Student: What is the target, and where does the binder sit on it?

Tutor: It is HscB, an amniote co-chaperone involved in iron-sulfur cluster assembly. The site centers on a helical surface with both greasy and charged side chains, beside an acidic loop.

Student: The target sequence is MWPAGPEGLRRAWTALRAGAAAGKALSGGAAAQAQSRPPCWSCGGAAAEEAGDAHALFCPTCRALQPPDPARDYFRLMDCCRSFTVDIRKLQRRYQQLQNLVHPDHFSQRSQTERDFSEKHSTLVNEAYKTLLIPLSRGLYLLKLSGLVIPEGTDSEMDTQFLVEVMEVNEKLAEAQSEAAIEEVETLVKDKQKKLTEDVSRAFEQDDLQKAKELLTKMRYFSNLEEKVKIKKIPS

The starting 81-residue minibinder is SEDEEILAIGEEIFAEIRRRVAAAGGPEGRVAAAREVLALVSPEVRQAMRKNPAFQEWFTRNMLGFPPEVRLEIYRNFLPQ

Predicted starting complex, target first:
Amino acid sequence: MWPAGPEGLRRAWTALRAGAAAGKALSGGAAAQAQSRPPCWSCGGAAAEEAGDAHALFCPTCRALQPPDPARDYFRLMDCCRSFTVDIRKLQRRYQQLQNLVHPDHFSQRSQTERDFSEKHSTLVNEAYKTLLIPLSRGLYLLKLSGLVIPEGTDSEMDTQFLVEVMEVNEKLAEAQSEAAIEEVETLVKDKQKKLTEDVSRAFEQDDLQKAKELLTKMRYFSNLEEKVKIKKIPS
Amino acid sequence: SEDEEILAIGEEIFAEIRRRVAAAGGPEGRVAAAREVLALVSPEVRQAMRKNPAFQEWFTRNMLGFPPEVRLEIYRNFLPQ
């Protein structure tokens, strides 16, 4: 016999859903046994089946916006292959599509729950877009997904020949006094970044994650040089 | 300001490196002297310096008077990541 009243039904409902939701956290690819997406928080209906469709963020029955899926990585969110090579136009179109659906401005007349979810979705979509748009952050994210992290503040990984190269570029930029001299350094840095980006792409294609890690570390130093060039180009 | 504090610490570090390097014999001694001073810099201060644009411009401009092997050690410690 059900507990009396709506609150008893809600508690029973939540307990059943909590058990089902726990099963999904174990594996993204294993849809066998106990694996299921949580039901709609609003109506209890079945979740959407098509993960790649942006409209799957809404319940197919009651159309309430669902919370972000914590198991989904940025590549899946942005409907991109999990790879270092990314079609930037497709990424931009997906970003616009998602923001058109979930931006908080569209939820001002909705429940507080949906407004909260829209904020979480929009923040996540922005972070995913920014991460995948830039080759350096995209590569670092790919390493993270593979269990490799380049710790901030480690001093031990740069070889002496590369350090000399970085030092020479830094000193050339510091000595540059003309617009032409600054542009020469900018070209040098951009060419090196292009070469490093191509080398990273090859390392990921070969599944050489240690080489990709080494090259991404070097890219980080040149990304900082590129920023110094941009700052020095601003008239003061 | 925070920039002024970071730059003041940088000036102290460079002054101490210069002092110990001047007393050192040969390139290996100068590298060892520089490393001793740089090791006194906490990881938190080092990371703050790496991220601070005012420090980054200051330190690259203030490398004059250091031997090449000492400049390399300074870059190893303060290049942003």
């Amino acid at each position: 016999m059900w507990p009396a009243g709506p609150e008893g039904l809600r508690r029973a409902w939540t307990a059943l859903r909590a058990g089902a939701a726990a099963g999904k956290a174990l594996s993204g690819g294993a849809a066998a046994q106990a694996q299921s997406r949580p039901p709609c928080w609003s109506c209890g209906g079945a979740a959407a089946e098509e993960a790649g469709d942006a409209h799957a963020l809404f319940c197919p029955t009651c159309r309430a916006l669902q919370p972000p899926d914590p198991a989904r990585d940025y590549f899946r969110l942005m409907d991109c292959c999990r790879s270092f090579t990314v079609d930037i136009r497709k990424l931009q179109r997906r970003y616009q599509q998602l923001q058109n659906l979930v931006h908080p401005d569209h939820f001002s007349q909705r429940s507080q729950t949906e407004r909260d979810f829209s904020e979480k979705h929009s923040t996540l979509v922005n972070e995913a877009y920014k991460t995948l748009l830039i080759p350096l952050s995209r590569g670092l994210y790919l390493l993270k997904l593979s269990g490799l992290v380049i710790p901030e503040g480690t001093d031990s990984e740069m070889d002496t020949q590369f350090l000399v190269e970085v030092m020479e570029v830094n000193e050339k930029l510091a000595e540059a006094q003309s617009e032409a001299a600054i542009e020469e350094v900018e070209t040098l840095v951009k060419d090196k970044q292009k070469k490093l980006t191509e080398d990273v792409s090859r390392a990921f294609e070969q599944d050489d994650l240690q080489k990709a890690k080494e090259l991404l570390t070097k890219m980080r130093y040149f990304s900082n040089l590129e920023e110094k060039v941009k700052i020095k180009k601003i008239p003061s | 300001s925070e920039d002024e504090e970071i730059l003041a610490i940088g000036e102290e570090i460079f002054a101490e490196i210069r002092r110990r390097v001047a007393a050192a014999g040969g390139p290996e001694g100068r590298v060892a002297a520089a490393r001793e001073v740089l090791a006194l810099v906490s990881p938190e201060v080092r990371q703050a310096m790496r991220k601070n644009p005012a420090f980054q411009e200051w330190f690259t401009r203030n490398m004059l008077g250091f031997p090449p092997e000492v400049r390399l050690e300074i870059y190893r410690n303060f290049l942003p990541q």

Tutor: Every structure and binding effect here is computed, so however believable, none is a measurement. The best design so far is the template for each mutant.

Student: What does Q47N+R76S do? Binder Gln47, in helix 3, grazes target Glu152 and Gly153, while Arg76, in helix 5, packs against target Leu163.

Tutor: Predicted affinity is far lower, with no reliable pose, so the template stays. Serine probably cannot cover Leu163 as arginine's long stem does, but either swap could be responsible.

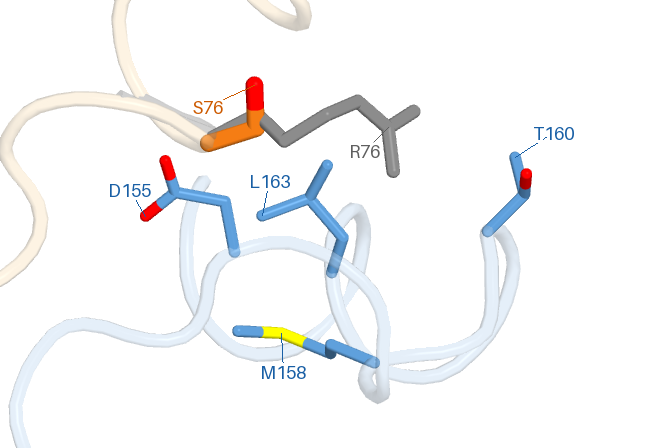
R76S near target Met158 and Leu163, with the old side chain gray, the new one orange and target residues blue. Only one of the repeated predictions is pictured each time, with dashes for its possible hydrogen bonds; only those that persist from model to model count as bonds in the text.

Student: And Q47M+L72Q? Besides Gln47, this changes binder Leu72 in helix 5, which rests on target Leu163, Val164 and Met167.

Tutor: Again predicted affinity drops steeply and the pose is uncertain. A polar amide likely suits that greasy patch poorly, though both mutants so far also replace Gln47. Neither swap is kept.

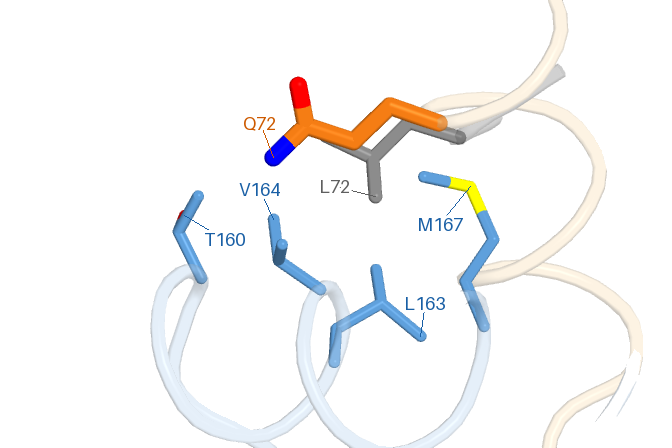
L72Q beside target Leu163, Val164 and Met167.

Student: R71A+L72R+Y75F is all in helix 5. Along with Leu72, it changes Arg71, salt-bridged to target Glu171, and Tyr75, which lies against target Met167, Asn170 and Glu171.

Tutor: The result is much lower predicted affinity and no trustworthy placement, so we drop it. Alanine cannot form the salt bridge, and arginine at 72 would bring charge to a nonpolar patch. Both could hurt, as could losing the tyrosine hydroxyl.

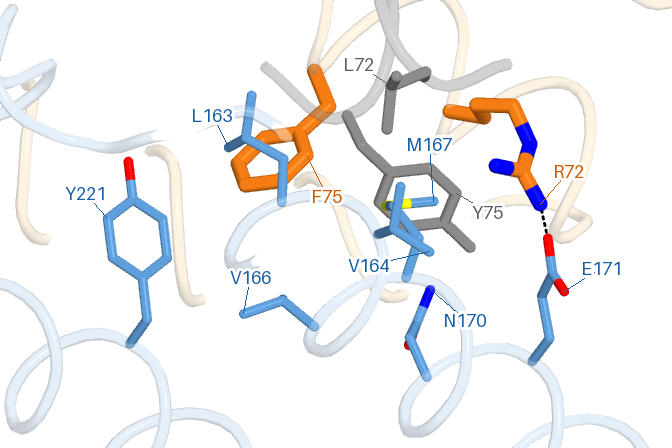
Y75F and L72R with target Leu163, Met167, Asn170 and Glu171.

Student: What about T60D alone? Binder Thr60, in helix 4, only brushes target Asn170, Ala174 and Lys228.

Tutor: Predicted affinity is higher, and this becomes the template. Asp60 hydrogen-bonds to Asn170 and forms a salt bridge with Lys228. Its carboxylate appears to suit both the amide and the positive charge.

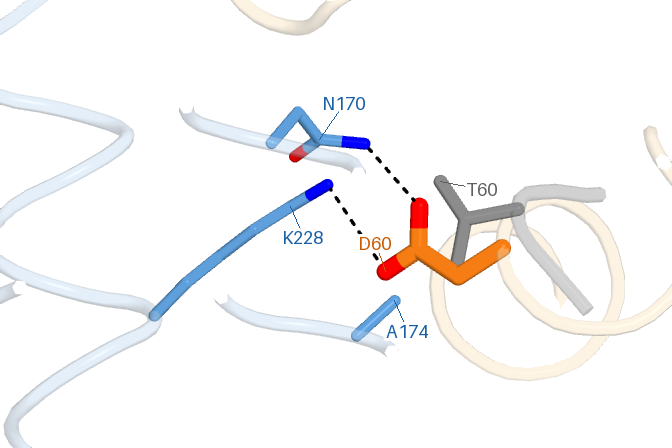
T60D among target Asn170, Ala174 and Lys228.

Student: Next is E2D+I13K+Q56K. In binder helix 1, Glu2 has no steady partner and Ile13 packs on target Trp2. Gln56, in helix 4, hydrogen-bonds to target Lys228.

Tutor: This mutant has lower predicted affinity and is set aside. None of the new residues holds a contact, and the pose shifts. Binder Leu64 gains target Glu171, but Asp60 loses Asn170 and Tyr75 stops packing on Glu171. Lysine may be a poor partner for Trp2 at 13, and may be repelled by Lys228 at 56.

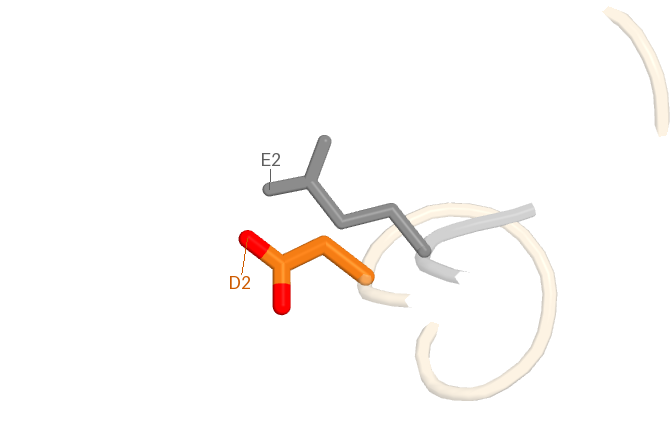
E2D, with no target residue near enough to draw.

Student: How does F59L+Q81V fare? Binder Phe59, in helix 4, makes no lasting target contact. The terminal Gln81 hydrogen-bonds to target Tyr221 and the Gly153 backbone, packs on Tyr221, and bonds through its own backbone to target Asn224.

Tutor: Predicted affinity rises, so both swaps enter the template. Leu59 still has no steady partner, and Val81 keeps only the Tyr221 packing. Elsewhere, Gln47 stops packing on Glu152, and Tyr75 on Asn170. These contacts don't explain the gain, and neither swap can take the credit alone.

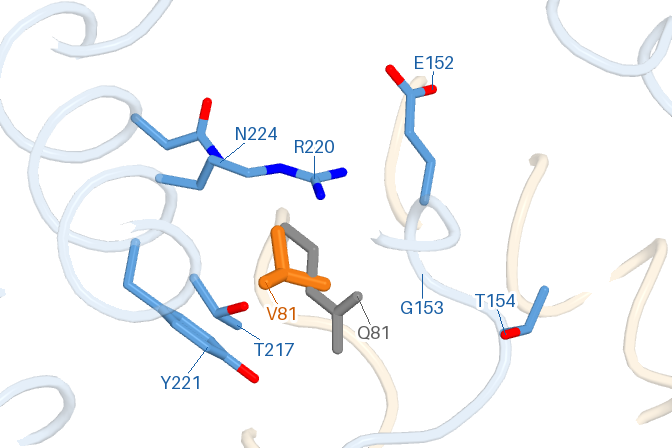
Q81V near target Gly153, Tyr221 and Asn224.

Student: And P68R? Binder Pro68, in helix 5, just reaches target Met167.

Tutor: Predicted affinity is essentially unchanged, and the template keeps proline. Arg68 does pack on Met167 and form a salt bridge with target Glu168. Perhaps an exposed ion pair only repays the cost of shedding water and restraining a flexible side chain.

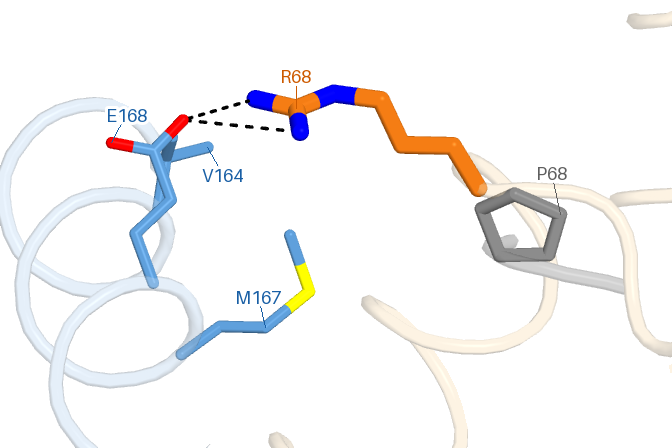
P68R beside target Met167 and Glu168.

Student: What of P68R+Y75L+L79F? Tyr75 now packs on Met167 and Glu171 and hydrogen-bonds to the latter. Leu79, in the binder's tail, skims target Val166, Asn170 and Lys228.

Tutor: Together they give higher predicted affinity, and all three are carried forward. Leu75 settles on Leu163, Val166 and Met167, while Phe79 packs against target Val166, Tyr221, Asn224 and Leu225. Arg68 behaves as before, Leu64 gains Glu171, and Val81 gains target Arg220. Since P68R alone is neutral, better filling of the hydrophobic surface by 75 and 79 is the likely cause, though their shares are unknown.

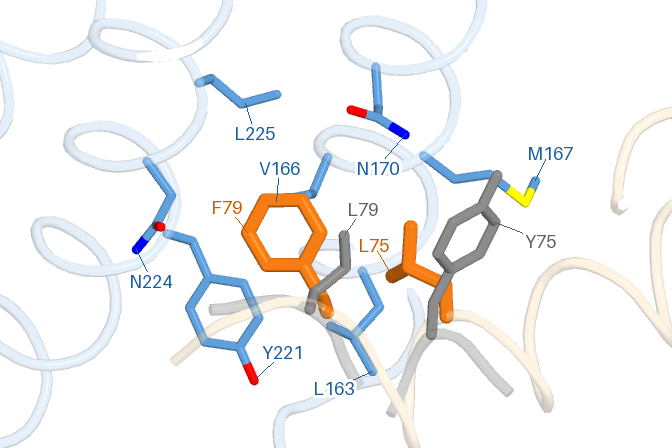
L79F and Y75L against target Leu163, Val166, Met167, Tyr221 and Leu225.

Student: Does E5Q matter? Binder Glu5, in helix 1, leans on target Leu16.

Tutor: Predicted affinity stays about level, so Glu5 remains. Gln5 has no steady contact, which suggests the Leu16 packing is worth little.

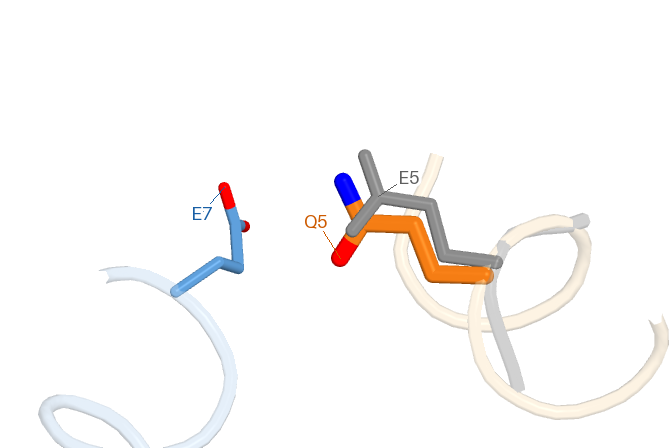
E5Q with target Glu7.

Student: Consider E2D+L40E+L75Y. Binder Glu2 now packs and forms a salt bridge with target Arg17. Leu40, in helix 2, covers target Trp2, Gly5 and Pro6, and Leu75 sits on Leu163, Val166 and Met167.

Tutor: Here predicted affinity is lower, and the template stands. Asp2 loses Arg17, and Glu40 trades its packing for a hydrogen bond to Trp2. Tyr75 touches Val166, Met167 and Asn170 but misses Leu163. Leu64 also loses Glu171, and Val81 loses Arg220. Reduced nonpolar contact is a plausible cause, but no swap is isolated.

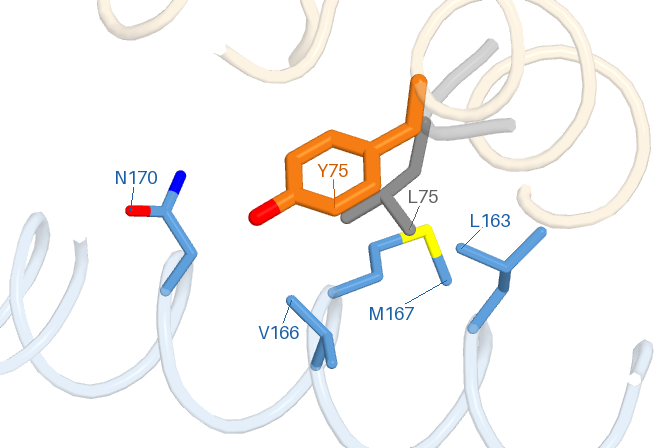
L75Y near target Leu163, Val166, Met167 and Asn170.

Student: What happens with R50K+D60M+L72D? Binder Arg50, in helix 3, lightly touches target Gly153, Thr154 and Asp155. Asp60 holds Asn170 and Lys228, and Leu72 is on its greasy patch.

Tutor: Predicted affinity falls sharply, with no dependable pose, and the mutant is discarded. Methionine cannot reproduce the Asp60 salt bridge, and aspartate at 72 would face hydrophobic side chains. Every polar replacement of Leu72 so far accompanies a large loss, though always with other swaps.

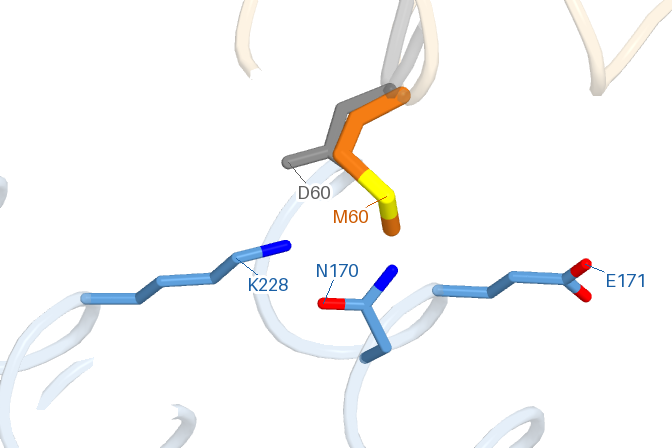
D60M near target Asn170, Glu171 and Lys228.

Student: And E5R+I6V+R71W? Glu5 touches Leu16, its neighbor Ile6 packs on target Trp13, and Arg71 both packs and pairs with Glu171.

Tutor: Far lower predicted affinity leaves the template as it is. No convincing pose emerges, so reasons are tentative. Like the earlier alanine, tryptophan removes the positive charge facing Glu171, but the helix 1 swaps may also contribute.

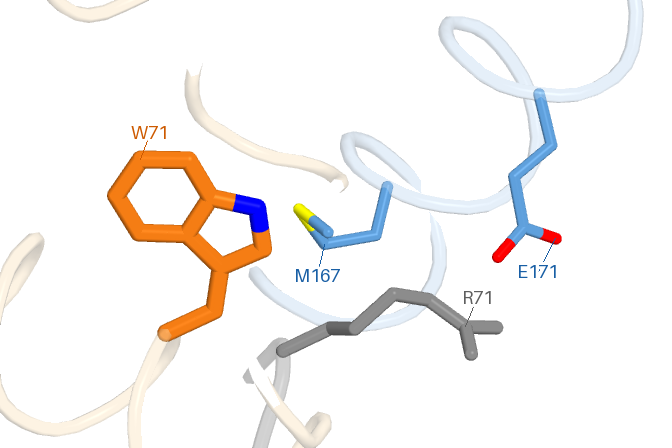
R71W beside target Met167 and Glu171.

Student: How about R46H? Binder Arg46, in helix 3, has no stable target partner.

Tutor: There is no real change in predicted affinity, and it is not adopted. His46 has no partner either. Arg76 and Val81 gain contacts with Thr154, while Glu5 loses Leu16 and Leu40 loses Pro6, apparently to little net effect.

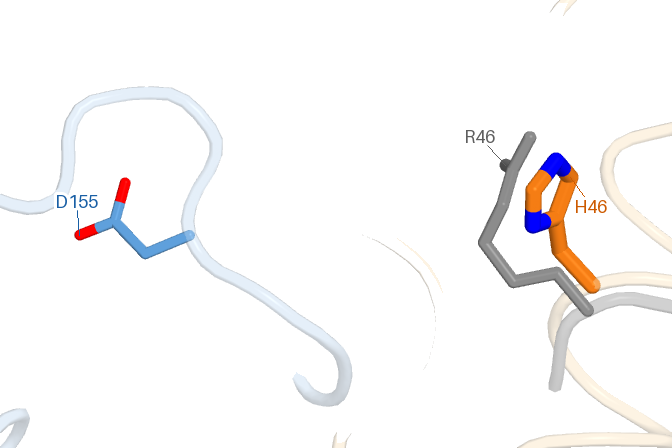
R46H near target Asp155.

Student: What does R20M+D60Y give? Binder Arg20, in helix 1, grazes Trp2, and Asp60 is bonded to Asn170 and Lys228.

Tutor: Lower predicted affinity, so Arg20 and Asp60 stay. Met20 makes no steady contact, Tyr60 merely packs on Ala174, and Leu75 slips off Leu163. Losing the polar bonds at 60 is the likeliest reason, consistent with the gain from T60D alone.

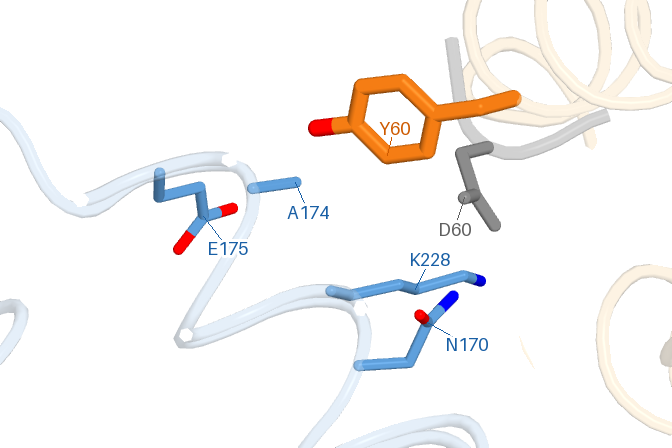
D60Y among target Asn170, Ala174, Glu175 and Lys228.

Student: And E5D, shortening the binder glutamate that rests on Leu16?

Tutor: Predicted affinity is about the same, and the template is retained. Asp5 still packs on Leu16, so this position seems to tolerate modest changes.

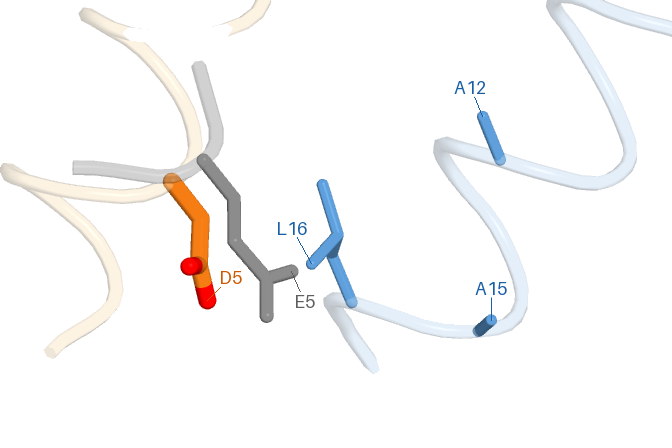
E5D beside target Ala12, Ala15 and Leu16.

Student: Which design is best overall?

Tutor: The one carrying F59L+T60D+P68R+Y75L+L79F+Q81V, with far higher predicted affinity than the start and a confidently modelled interface.

Its sequence is SEDEEILAIGEEIFAEIRRRVAAAGGPEGRVAAAREVLALVSPEVRQAMRKNPAFQEWLDRNMLGFPREVRLEILRNFFPV

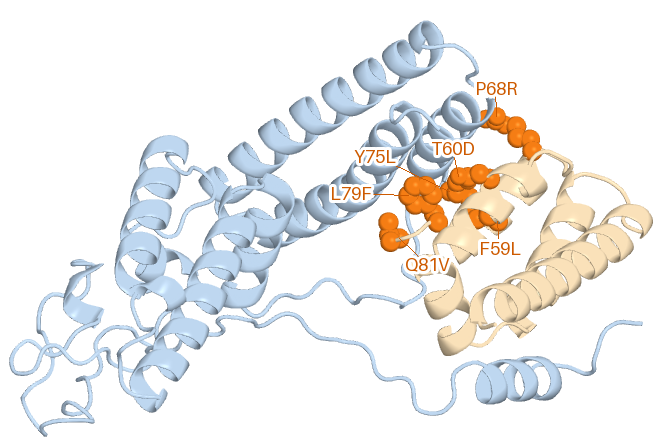
The final complex, with the target pale blue, the binder pale orange and side chains that differ from the start as orange spheres.

Student: So what does this target want from a binder?

Tutor: The predictions favor a hydrophobic center: binder Leu72 and Leu75 over target Leu163, Val164, Val166 and Met167, and Phe79 reaching Tyr221 and Leu225, with Val81 also on Tyr221. Around it they favor matched charges, most clearly Asp60 facing Asn170 and Lys228, and probably Arg71 facing Glu171. Binder Ile6, Ile13 and Leu40 add nonpolar cover for target Trp13 and Trp2, while positions 5, 46 and 68 tolerate some change.

They argue against polar or charged residues at 72, uncharged ones at 60 or 71, and charges at 13 or 40. Gln47 and Arg76, which hydrogen-bond to the target's loop backbone in the final model, are safest left alone. These cautions rest mostly on combined swaps, so they are less certain than the case for Asp60.